An arginine standing on an exposed strand is the most distinctive feature of this site: a long, positively charged side chain with greasy, acidic and polar neighbors. It belongs to the beta-glucosidase BoGH3A from an unclassified Prevotella, an enzyme of the family that releases glucose from sugars; the stretch used here may be only one domain. The binder is a nanobody, which meets its target mainly through three loops, CDR1, CDR2 and CDR3.

Target sequence: MSYTTFVYSDLQFSKQKIRADENCVVSCTIRNSGSRSGDEVVQLYIRDELASVSRPMMELKGFQRVNLQAGESKKIEFGITPEMLSMLNEQMQRVVEPGTFRIMIGASANDIRLRGIIEIL

Starting binder sequence: QVKLEESGGGLVQAGGSLRLSCAASGSTSNIEYMGWFRQAPGKEREFVADINKKGNIPYYADSVKGRFTIYRDNYKNTVYLQMNSLKPEDTAVYYCNALALIGNREYWGQGTQVTVSS

Predicted starting complex, target first:
């Protein structure tokens, strides 16, 4: 449990429509809005909206720990790579399916603060 | 341009129920998610629930799971939040939210007050 509070803002994507073999960068700003310094583990989750019920609804794909003094802000960036979006097909090959992926950033899977979408062409 | 029109808020006793509605109009074809956030006095706006375009994949904050149900009528472009077993902690202004694919643009309603008395 953190002894301070953090505000997440300014979600941005380098691209919103990408090909299956392209990287993109998602970024946001974390600010310590409380009166004490503290750590926050900023987490990136990705959900494939076409995935069957046999796959996780939401997968942790990255995280970064930051320590911020009261009132301090820091920009956080995550690379979103084809490997993060890939799945095994019927031929046991790793592929990235065209479609919509939900990108979420938060303090935990149950504490999502920012939401966005990318489309794989 | 997307317009969100909310209704259904009000005063209710603890343990009671309310149903919020949010009708979307305008250029709605690019909306991928619709849902609800809420903001209690002195607190930051927090996520409550949303549902995808097809209406078959809802997602809930832990604080409301099992008590709230989100669903969508695609013929009316309307999302509903059925709120059961209401608690005083659910008192807040509830905002309808829509997230569009193009530009990752968010649209917000004007908010509707829900007050749960003990």
């Amino acid at each position: 449990m953190s002894y301070t509070t953090f505000v997440y803002s300014d979600l941005q994507f380098s691209k919103q429509k990408i090909r299956a073999d392209e990287n993109c960068v998602v970024s946001c700003t974390i600010r310590n809005s409380g009166s004490r310094s503290g750590d926050e583990v900023v987490q990136l989750y990705i959900r494939d909206e076409l995935a069957s019920v046999s796959r996780p609804m939401m997968e942790l794909k990255g995280f970064q720990r930051v320590n911020l003094q009261a009132g301090e802000s820091k920009k956080i960036e995550f690379g979103i790579t084809p490997e993060m979006l890939s799945m095994l097909n019927e031929q046991m090959q790793r592929v990235v399916e065209p479609g919509t992926f939900r990108i979420m950033i938060g303090a935990s899977a149950n504490d999502i603060r920012l939401r966005g979408i990318i489309e794989i062409l | 341009q997307v317009k969100l029109e909310e209704s259904g808020g009000g005063l209710v006793q603890a343990g009671g129920s309310l149903r919020l509605s949010c009708a979307a109009s305008g250029s709605t074809s690019n909306i991928e998610y619709m849902g609800w956030f809420r903001q209690a006095p002195g607190k930051e706006r927090e996520f409550v629930a949303d549902i995808n375009k097809k209406g078959n994949i809802p997602y809930y904050a832990d604080s409301v799971k099992g008590r709230f149900t989100i669903y969508r009528d695609n013929y009316k472009n309307t999302v509903y939040l059925q709120m059961n077993s209401l608690k005083p902690e659910d008192t807040a202004v509830y905002y309808c939210n829509a997230l569009a694919l193009i530009g990752n643009r968010e649209y917000w309603g004007q908010g509707t007050q829900v007050t749960v008395s003990s």

Residues are counted straight along each chain as shown, so antibody numbering schemes don't apply. That arginine is the target's Arg115. Near it lie Arg102, Glu49, Ile117 and Glu119, also on the target. Structures and binding outcomes alike are computer estimates; nothing here has been measured. Each trial is compared with the baseline, the best design so far.

Trial 1. Would ordering Asn104Met/Glu106Tyr give me a better binder than the starting design?

Prediction: No, a worse binder. The baseline stays as it was. Both residues sit in CDR3. One swap trades a polar side chain for a greasy one, the other an acid for an aromatic ring. The model places neither version reliably on the target, so the contacts can't explain the drop.

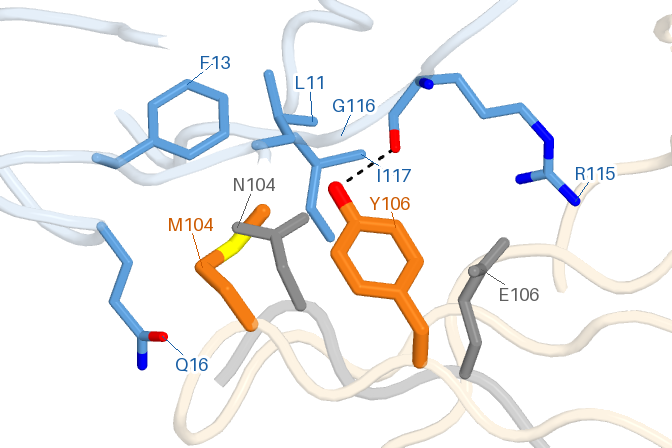
Asn104Met/Glu106Tyr near target residues Leu11, Phe13, Gln16, Arg115, Gly116 and Ile117, with the old side chains gray, the new ones orange and the target's residues blue. Only one of the repeated predictions is pictured each time, with dashes for its possible hydrogen bonds; only those that persist from model to model count as bonds in the text.

Trial 2. How would binding to the target shift if the binder took on Ile102Val?

Prediction: It would probably strengthen, and Val102 joins the baseline. This CDR3 swap only trims a greasy side chain slightly. The starting design had no dependable placement to compare with, and Val102 itself keeps no lasting contact with the target. The cause therefore stays open.

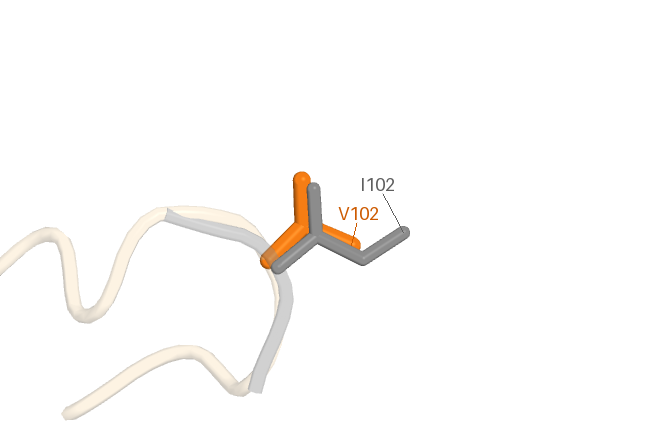
Ile102Val, with no target residue close enough to be drawn.

Trial 3. What's the binding outcome of Glu32Tyr/Arg105Lys?

Prediction: No meaningful shift, so neither swap is kept. In CDR1, Glu32 rests against the target's Ile117; Tyr32 does too, and also reaches Thr100. In CDR3, residue 105 has no steady contact either as arginine or as lysine, which both carry a positive charge. The extra contact from the tyrosine ring apparently adds little in this setting.

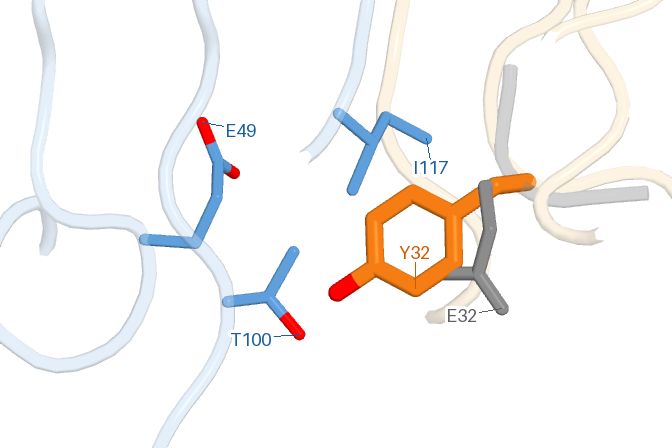
Glu32Tyr near target residues Glu49, Thr100 and Ile117.

Trial 4. Is the Asn30Asp/Glu32Tyr/Leu101Phe/Gly103Asn variant worth synthesizing if my goal is tighter binding?

Prediction: Yes, likely worth it; all four swaps enter the baseline. In CDR1, Asp30 touches nothing steadily, while Tyr32 now meets Thr100, Ile117 and Glu119, with a hydrogen bond to Glu119. In CDR3, Leu101 had covered only Ile117; Phe101 spreads over Gln16, Lys17, Ile117, Ile118 and Glu119. The backbones of residues 101 and 103 each gain a hydrogen bond to Gln16. Larger aromatic surfaces may help, but the four swaps came together, so none can claim the gain.

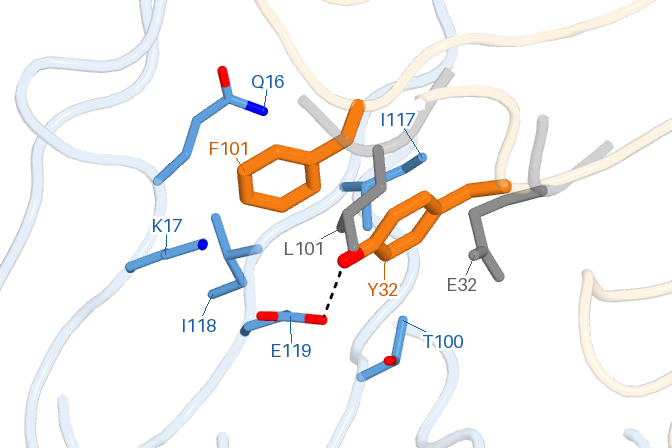
Leu101Phe and Glu32Tyr near target residues Gln16, Lys17, Thr100, Ile117, Ile118 and Glu119.

Trial 5. Statement: Asp50Met would impair recognition of the target. True?

Prediction: True, recognition would be impaired, and by a large margin. The baseline keeps Asp50. This CDR2 acid forms salt bridges with the target's Arg102 and Arg115. Methionine has no charge to offer them, the likely reason for the fall, and the model no longer finds a dependable placement.

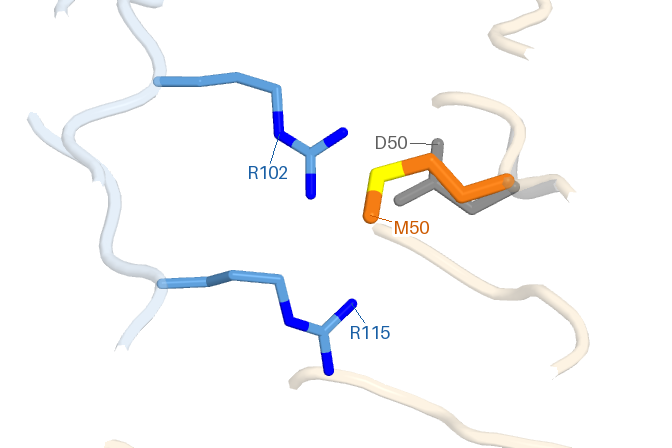
Asp50Met near target residues Arg102 and Arg115, with the variant laid onto the earlier design's pose.

Trial 6. Would ordering Phe101Leu/Asn103Gly give me a better binder than I have now?

Prediction: No, a worse binder; the baseline is unchanged. In CDR3, Leu101 still touches Ile117 and Glu119 but gives up Gln16, Lys17 and Ile118 as packing partners. The backbone hydrogen bonds from 101 and 103 to Gln16 survive. Elsewhere, Tyr32 loses its bond to Glu119, though Tyr59 gains contact with Ile112. Leucine's shorter reach may matter, but the paired swap leaves that unproven.

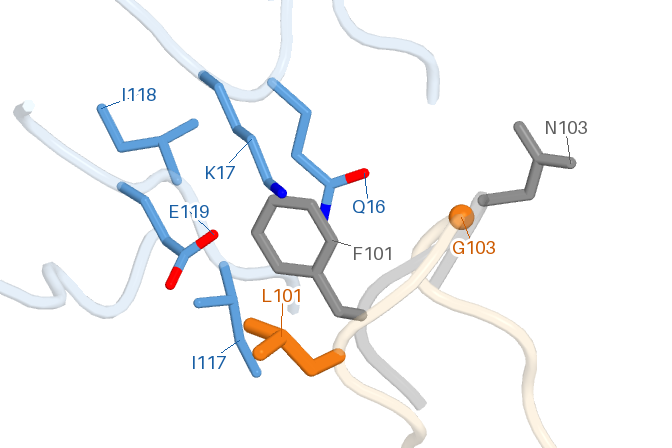
Phe101Leu/Asn103Gly near target residues Gln16, Lys17, Ile117, Ile118 and Glu119.

Trial 7. How would binding to the target shift if the binder took on Phe101Pro?

Prediction: It would likely weaken, so Phe101 stays in the baseline. Of the broad patch that Phe101 covers, Pro101 keeps only Ile117. The backbone bonds to Gln16 from 101 and 103 both vanish, as does Tyr32's bond to Glu119. New contacts from Tyr32 to Glu49 and from Tyr59 to Ile112 don't make up for this in the estimate. Proline is short and rigid, which probably suits this spot poorly.

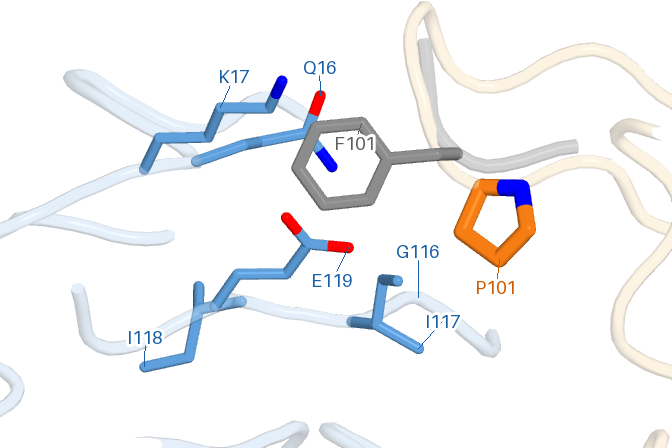
Phe101Pro near target residues Gln16, Lys17, Gly116, Ile117, Ile118 and Glu119.

Trial 8. What's the binding outcome of Ile57Leu?

Prediction: An improvement, and Leu57 enters the baseline. In CDR2, Ile57 rests on the target's Glu49; Leu57 does the same and adds Pro56. Tyr59, close by, also picks up Ile112. The two side chains are equally greasy and equal in size, so the difference probably lies in their shape.

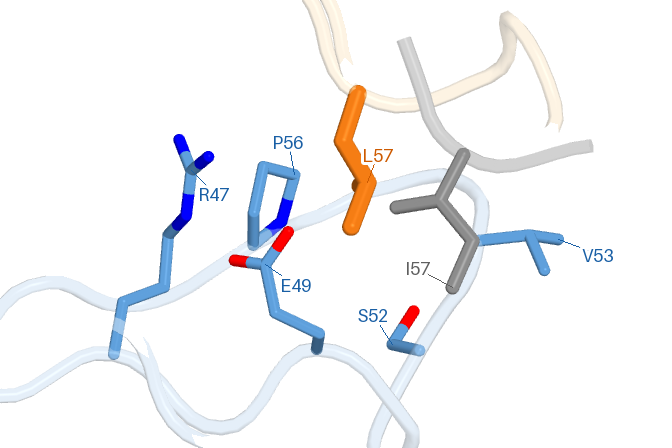
Ile57Leu near target residues Arg47, Glu49, Ser52, Val53 and Pro56.

Trial 9. Is the Tyr33Asp variant worth synthesizing if my goal is tighter binding?

Prediction: No, it probably binds far worse, and Tyr33 remains in the baseline. This CDR1 tyrosine hydrogen-bonds to Glu49 and lies against Glu49, Arg102 and Ile117. Asp33 gains a salt bridge with Arg102, but it loses Ile117 and brings a negative charge close to Glu49, also negative. That repulsion, with the lost ring, likely outweighs the new salt bridge.

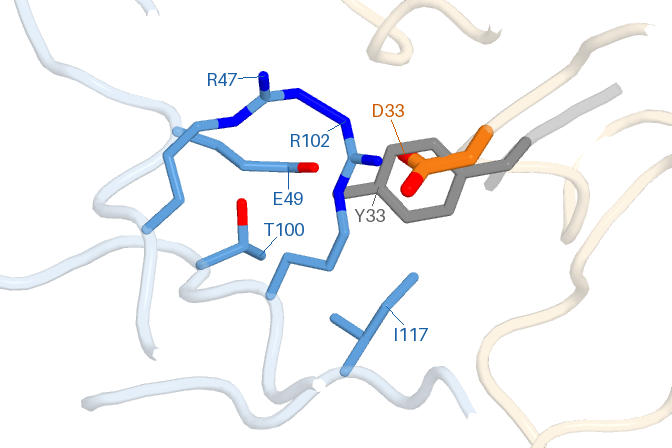
Tyr33Asp near target residues Arg47, Glu49, Thr100, Arg102 and Ile117.

Trial 10. Statement: Pro58Thr/Glu106Gln would impair recognition of the target. True?

Prediction: Not true; recognition would improve, and both swaps join the baseline. In CDR2, Pro58 only grazes Arg47, whereas Thr58 forms a backbone hydrogen bond to it. In CDR3, Glu106 has a salt bridge with Arg115, which Gln106 replaces with a hydrogen bond. Giving up a charge pair might look costly, so the new bond at 58 may be compensating, but the two effects can't be separated.

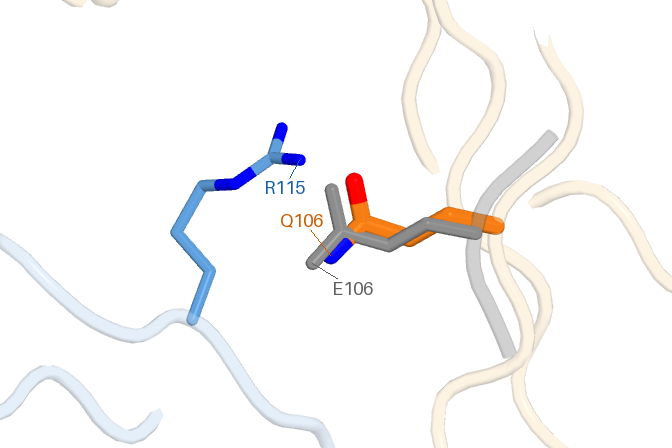
Glu106Gln near target residue Arg115.

Trial 11. Would ordering Phe101Leu give me a better binder than I have now?

Prediction: No, a much worse binder; Phe101 stays. Tested alone this time, Leu101 keeps Ile117 and Glu119 but loses the rest of the patch and the backbone bond to Gln16. Tyr32 loses Glu119, and Gln106 loses Arg115. Leucine's shorter reach is again the likely problem, with its neighbors' contacts disturbed as well.

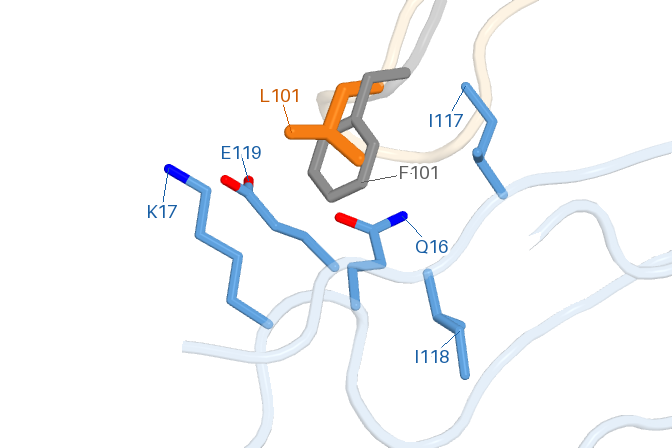
Phe101Leu near target residues Gln16, Lys17, Ile117, Ile118 and Glu119.

Trial 12. How would binding to the target shift if the binder took on Tyr33Arg/Asn52Ser/Tyr59Asn/Phe101Thr?

Prediction: It would likely weaken, and severely; none of the four is kept. Before the change, Tyr33 meets Glu49, Arg102 and Ile117. In CDR2, Asn52 merely brushes Glu49, while Tyr59 rests on Met58 and Ile112 and bonds to the backbone of Ala109. Phe101 covers its CDR3 patch. Afterwards, no dependable placement remains. Losing three aromatic side chains at once is a plausible cause, though no single swap can be blamed.

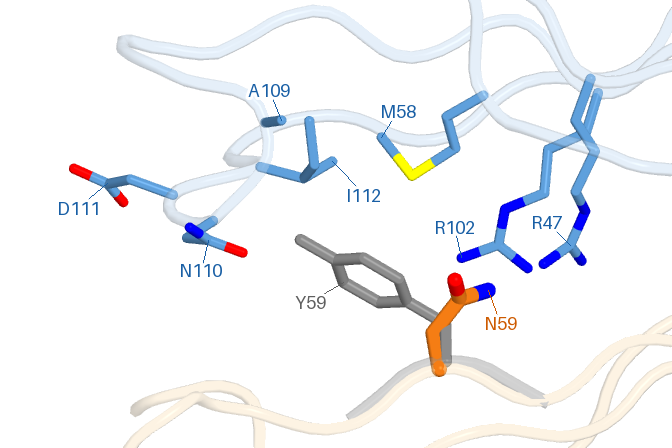
Tyr59Asn near target residues Arg47, Met58, Arg102, Ala109, Asn110, Asp111 and Ile112, with the variant laid onto the earlier design's pose.

Trial 13. What's the binding outcome of Tyr33Asp/Gln106Asn?

Prediction: A reduction, and a large one; the baseline holds. Asp33 now pairs with both Arg47 and Arg102, yet again sits near the like-charged Glu49 and loses Ile117. Asn106 bonds to the backbone of Arg115, where Gln106 had bonded to its side chain. Asp50 exchanges Arg102 for Arg47. The charge clash at 33 probably contributes, as the same swap failed alone; the share due to 106 is unknown.

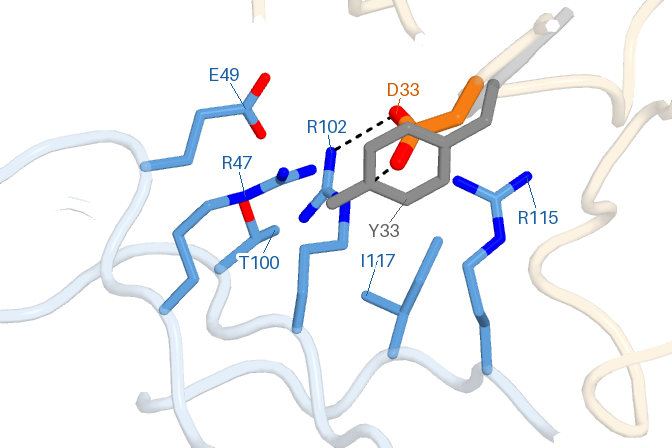
Tyr33Asp near target residues Arg47, Glu49, Thr100, Arg102, Arg115 and Ile117.

Trial 14. Is the Lys54Gly variant worth synthesizing if my goal is tighter binding?

Prediction: Probably not; binding looks unchanged, and Lys54 stays. This CDR2 position has no steady contact with the target before or after, which fits the flat result. Hydrogen bonds from Tyr32 to Glu119 and from Gln106 to Arg115 do disappear in the model, while Asp50 gains packing on Arg115.

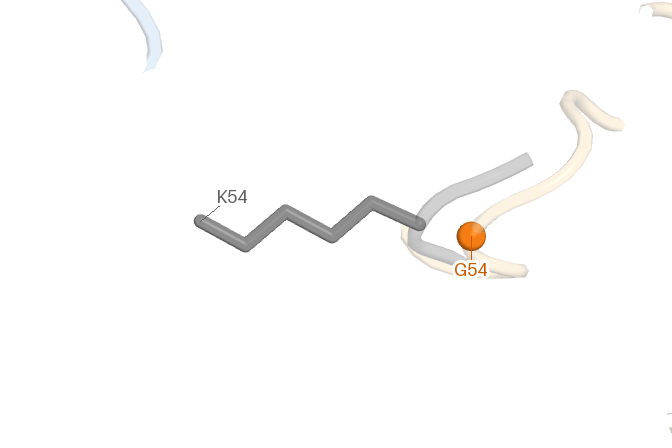
Lys54Gly, with no target residue close enough to be drawn.

Trial 15. Statement: Phe101Met would impair recognition of the target. True?

Prediction: Not true; recognition would improve, and Met101 enters the baseline. It touches only Ile117 and Glu119, and the backbone bond to Gln16 goes. In exchange, Tyr32 moves its hydrogen bond from Glu119 to Glu49 and rests there, and Tyr33 bonds to Arg102. Methionine is long, flexible and greasy, which may let the neighboring tyrosines settle better.

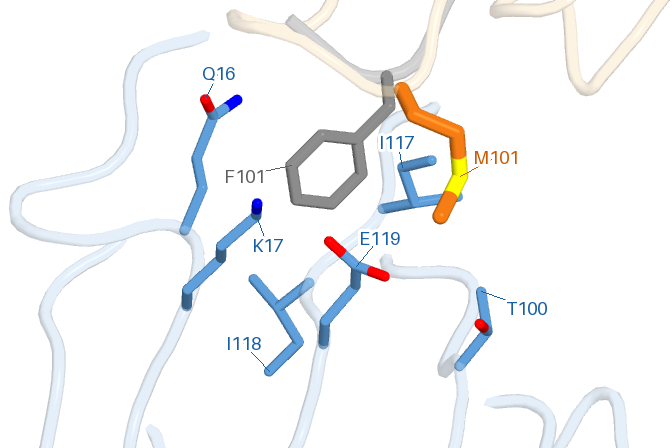
Phe101Met near target residues Gln16, Lys17, Thr100, Ile117, Ile118 and Glu119.

Trial 16. Would ordering Leu99Asn give me a better binder than I have now?

Prediction: No, a far worse binder; Leu99 stays. This CDR3 leucine rests on Arg115 and Ile117. Asn99 only skims them, along with Arg102 and Gly116, and the new bonds from Tyr32 to Glu49 and Tyr33 to Arg102 are lost. A shorter, polar side chain is probably a poor match for the greasy Ile117.

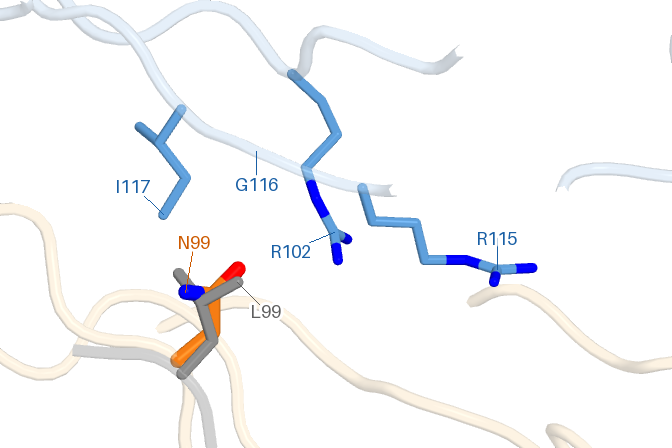
Leu99Asn near target residues Arg102, Arg115, Gly116 and Ile117.

Trial 17. How would binding to the target shift if the binder took on Asn56Thr/Leu57Ile/Asn97Asp/Ala100Asp?

Prediction: It would likely weaken, so none of the four is adopted. In CDR2, residue 56 makes no steady contact either way, and Ile57 keeps Glu49 but drops Arg47. In CDR3, Asp97 turns a hydrogen bond to Arg115 into a salt bridge, while Asp100 loses Ala100's faint touch on Ile117. The backbone bond from Thr58 to Arg47 also goes. One added charge finds a partner and the other doesn't, but the cause can't be pinned to any one swap.

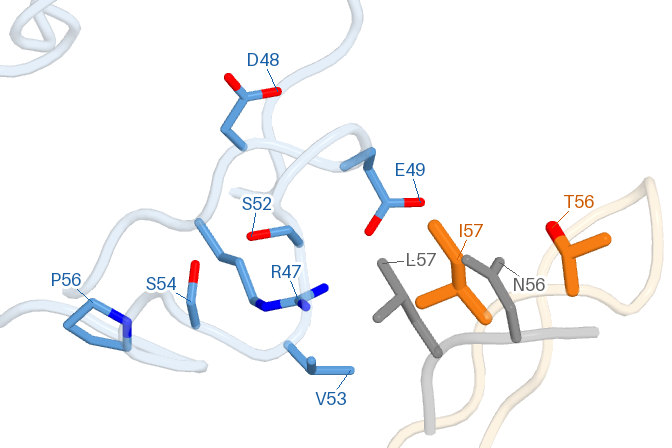
Leu57Ile and Asn56Thr near target residues Arg47, Asp48, Glu49, Ser52, Val53, Ser54 and Pro56.

The best design overall is therefore the baseline set by Phe101Met. Relative to the start it carries Asn30Asp, Glu32Tyr, Ile57Leu, Pro58Thr, Leu101Met, Ile102Val, Gly103Asn and Glu106Gln, and it is predicted to bind far better.

Final binder sequence: QVKLEESGGGLVQAGGSLRLSCAASGSTSDIYYMGWFRQAPGKEREFVADINKKGNLTYYADSVKGRFTIYRDNYKNTVYLQMNSLKPEDTAVYYCNALAMVNNRQYWGQGTQVTVSS

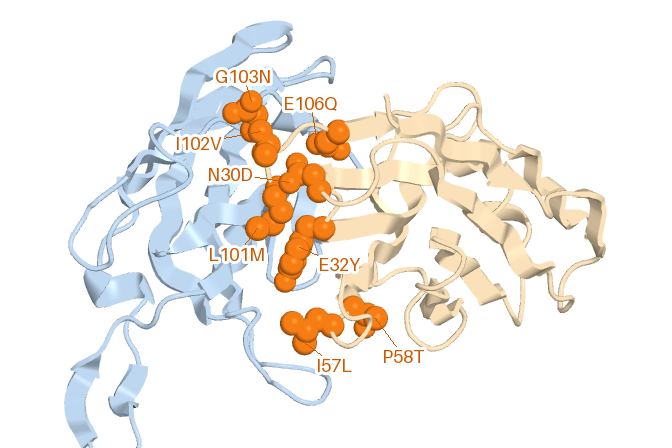
The whole final complex, with the target pale blue, the binder pale orange and the side chains that differ from the start shown as orange spheres.

What does this target want from a binder? The predictions favor an acid at 50, facing Arg102 and Arg115, and a tyrosine at 33, where aspartate fails twice beside Glu49. They favor leucine at 99, against Arg115 and Ile117. Position 101 calls for a long, flexible, greasy side chain: methionine does best, phenylalanine next, while leucine and proline fall short. Leucine beats isoleucine at 57.

Other lessons are less certain because swaps came together. Tyrosine at 32, threonine at 58 and glutamine at 106 all belong to the best design, but none was shown to help by itself. Tyr59 makes useful-looking contacts with Met58, Ile112 and Ala109, and was replaced only within a group. Position 54 seems free to vary. The main things to avoid are a negative charge near Glu49, loss of the acid facing the arginines, and a short polar side chain against Ile117.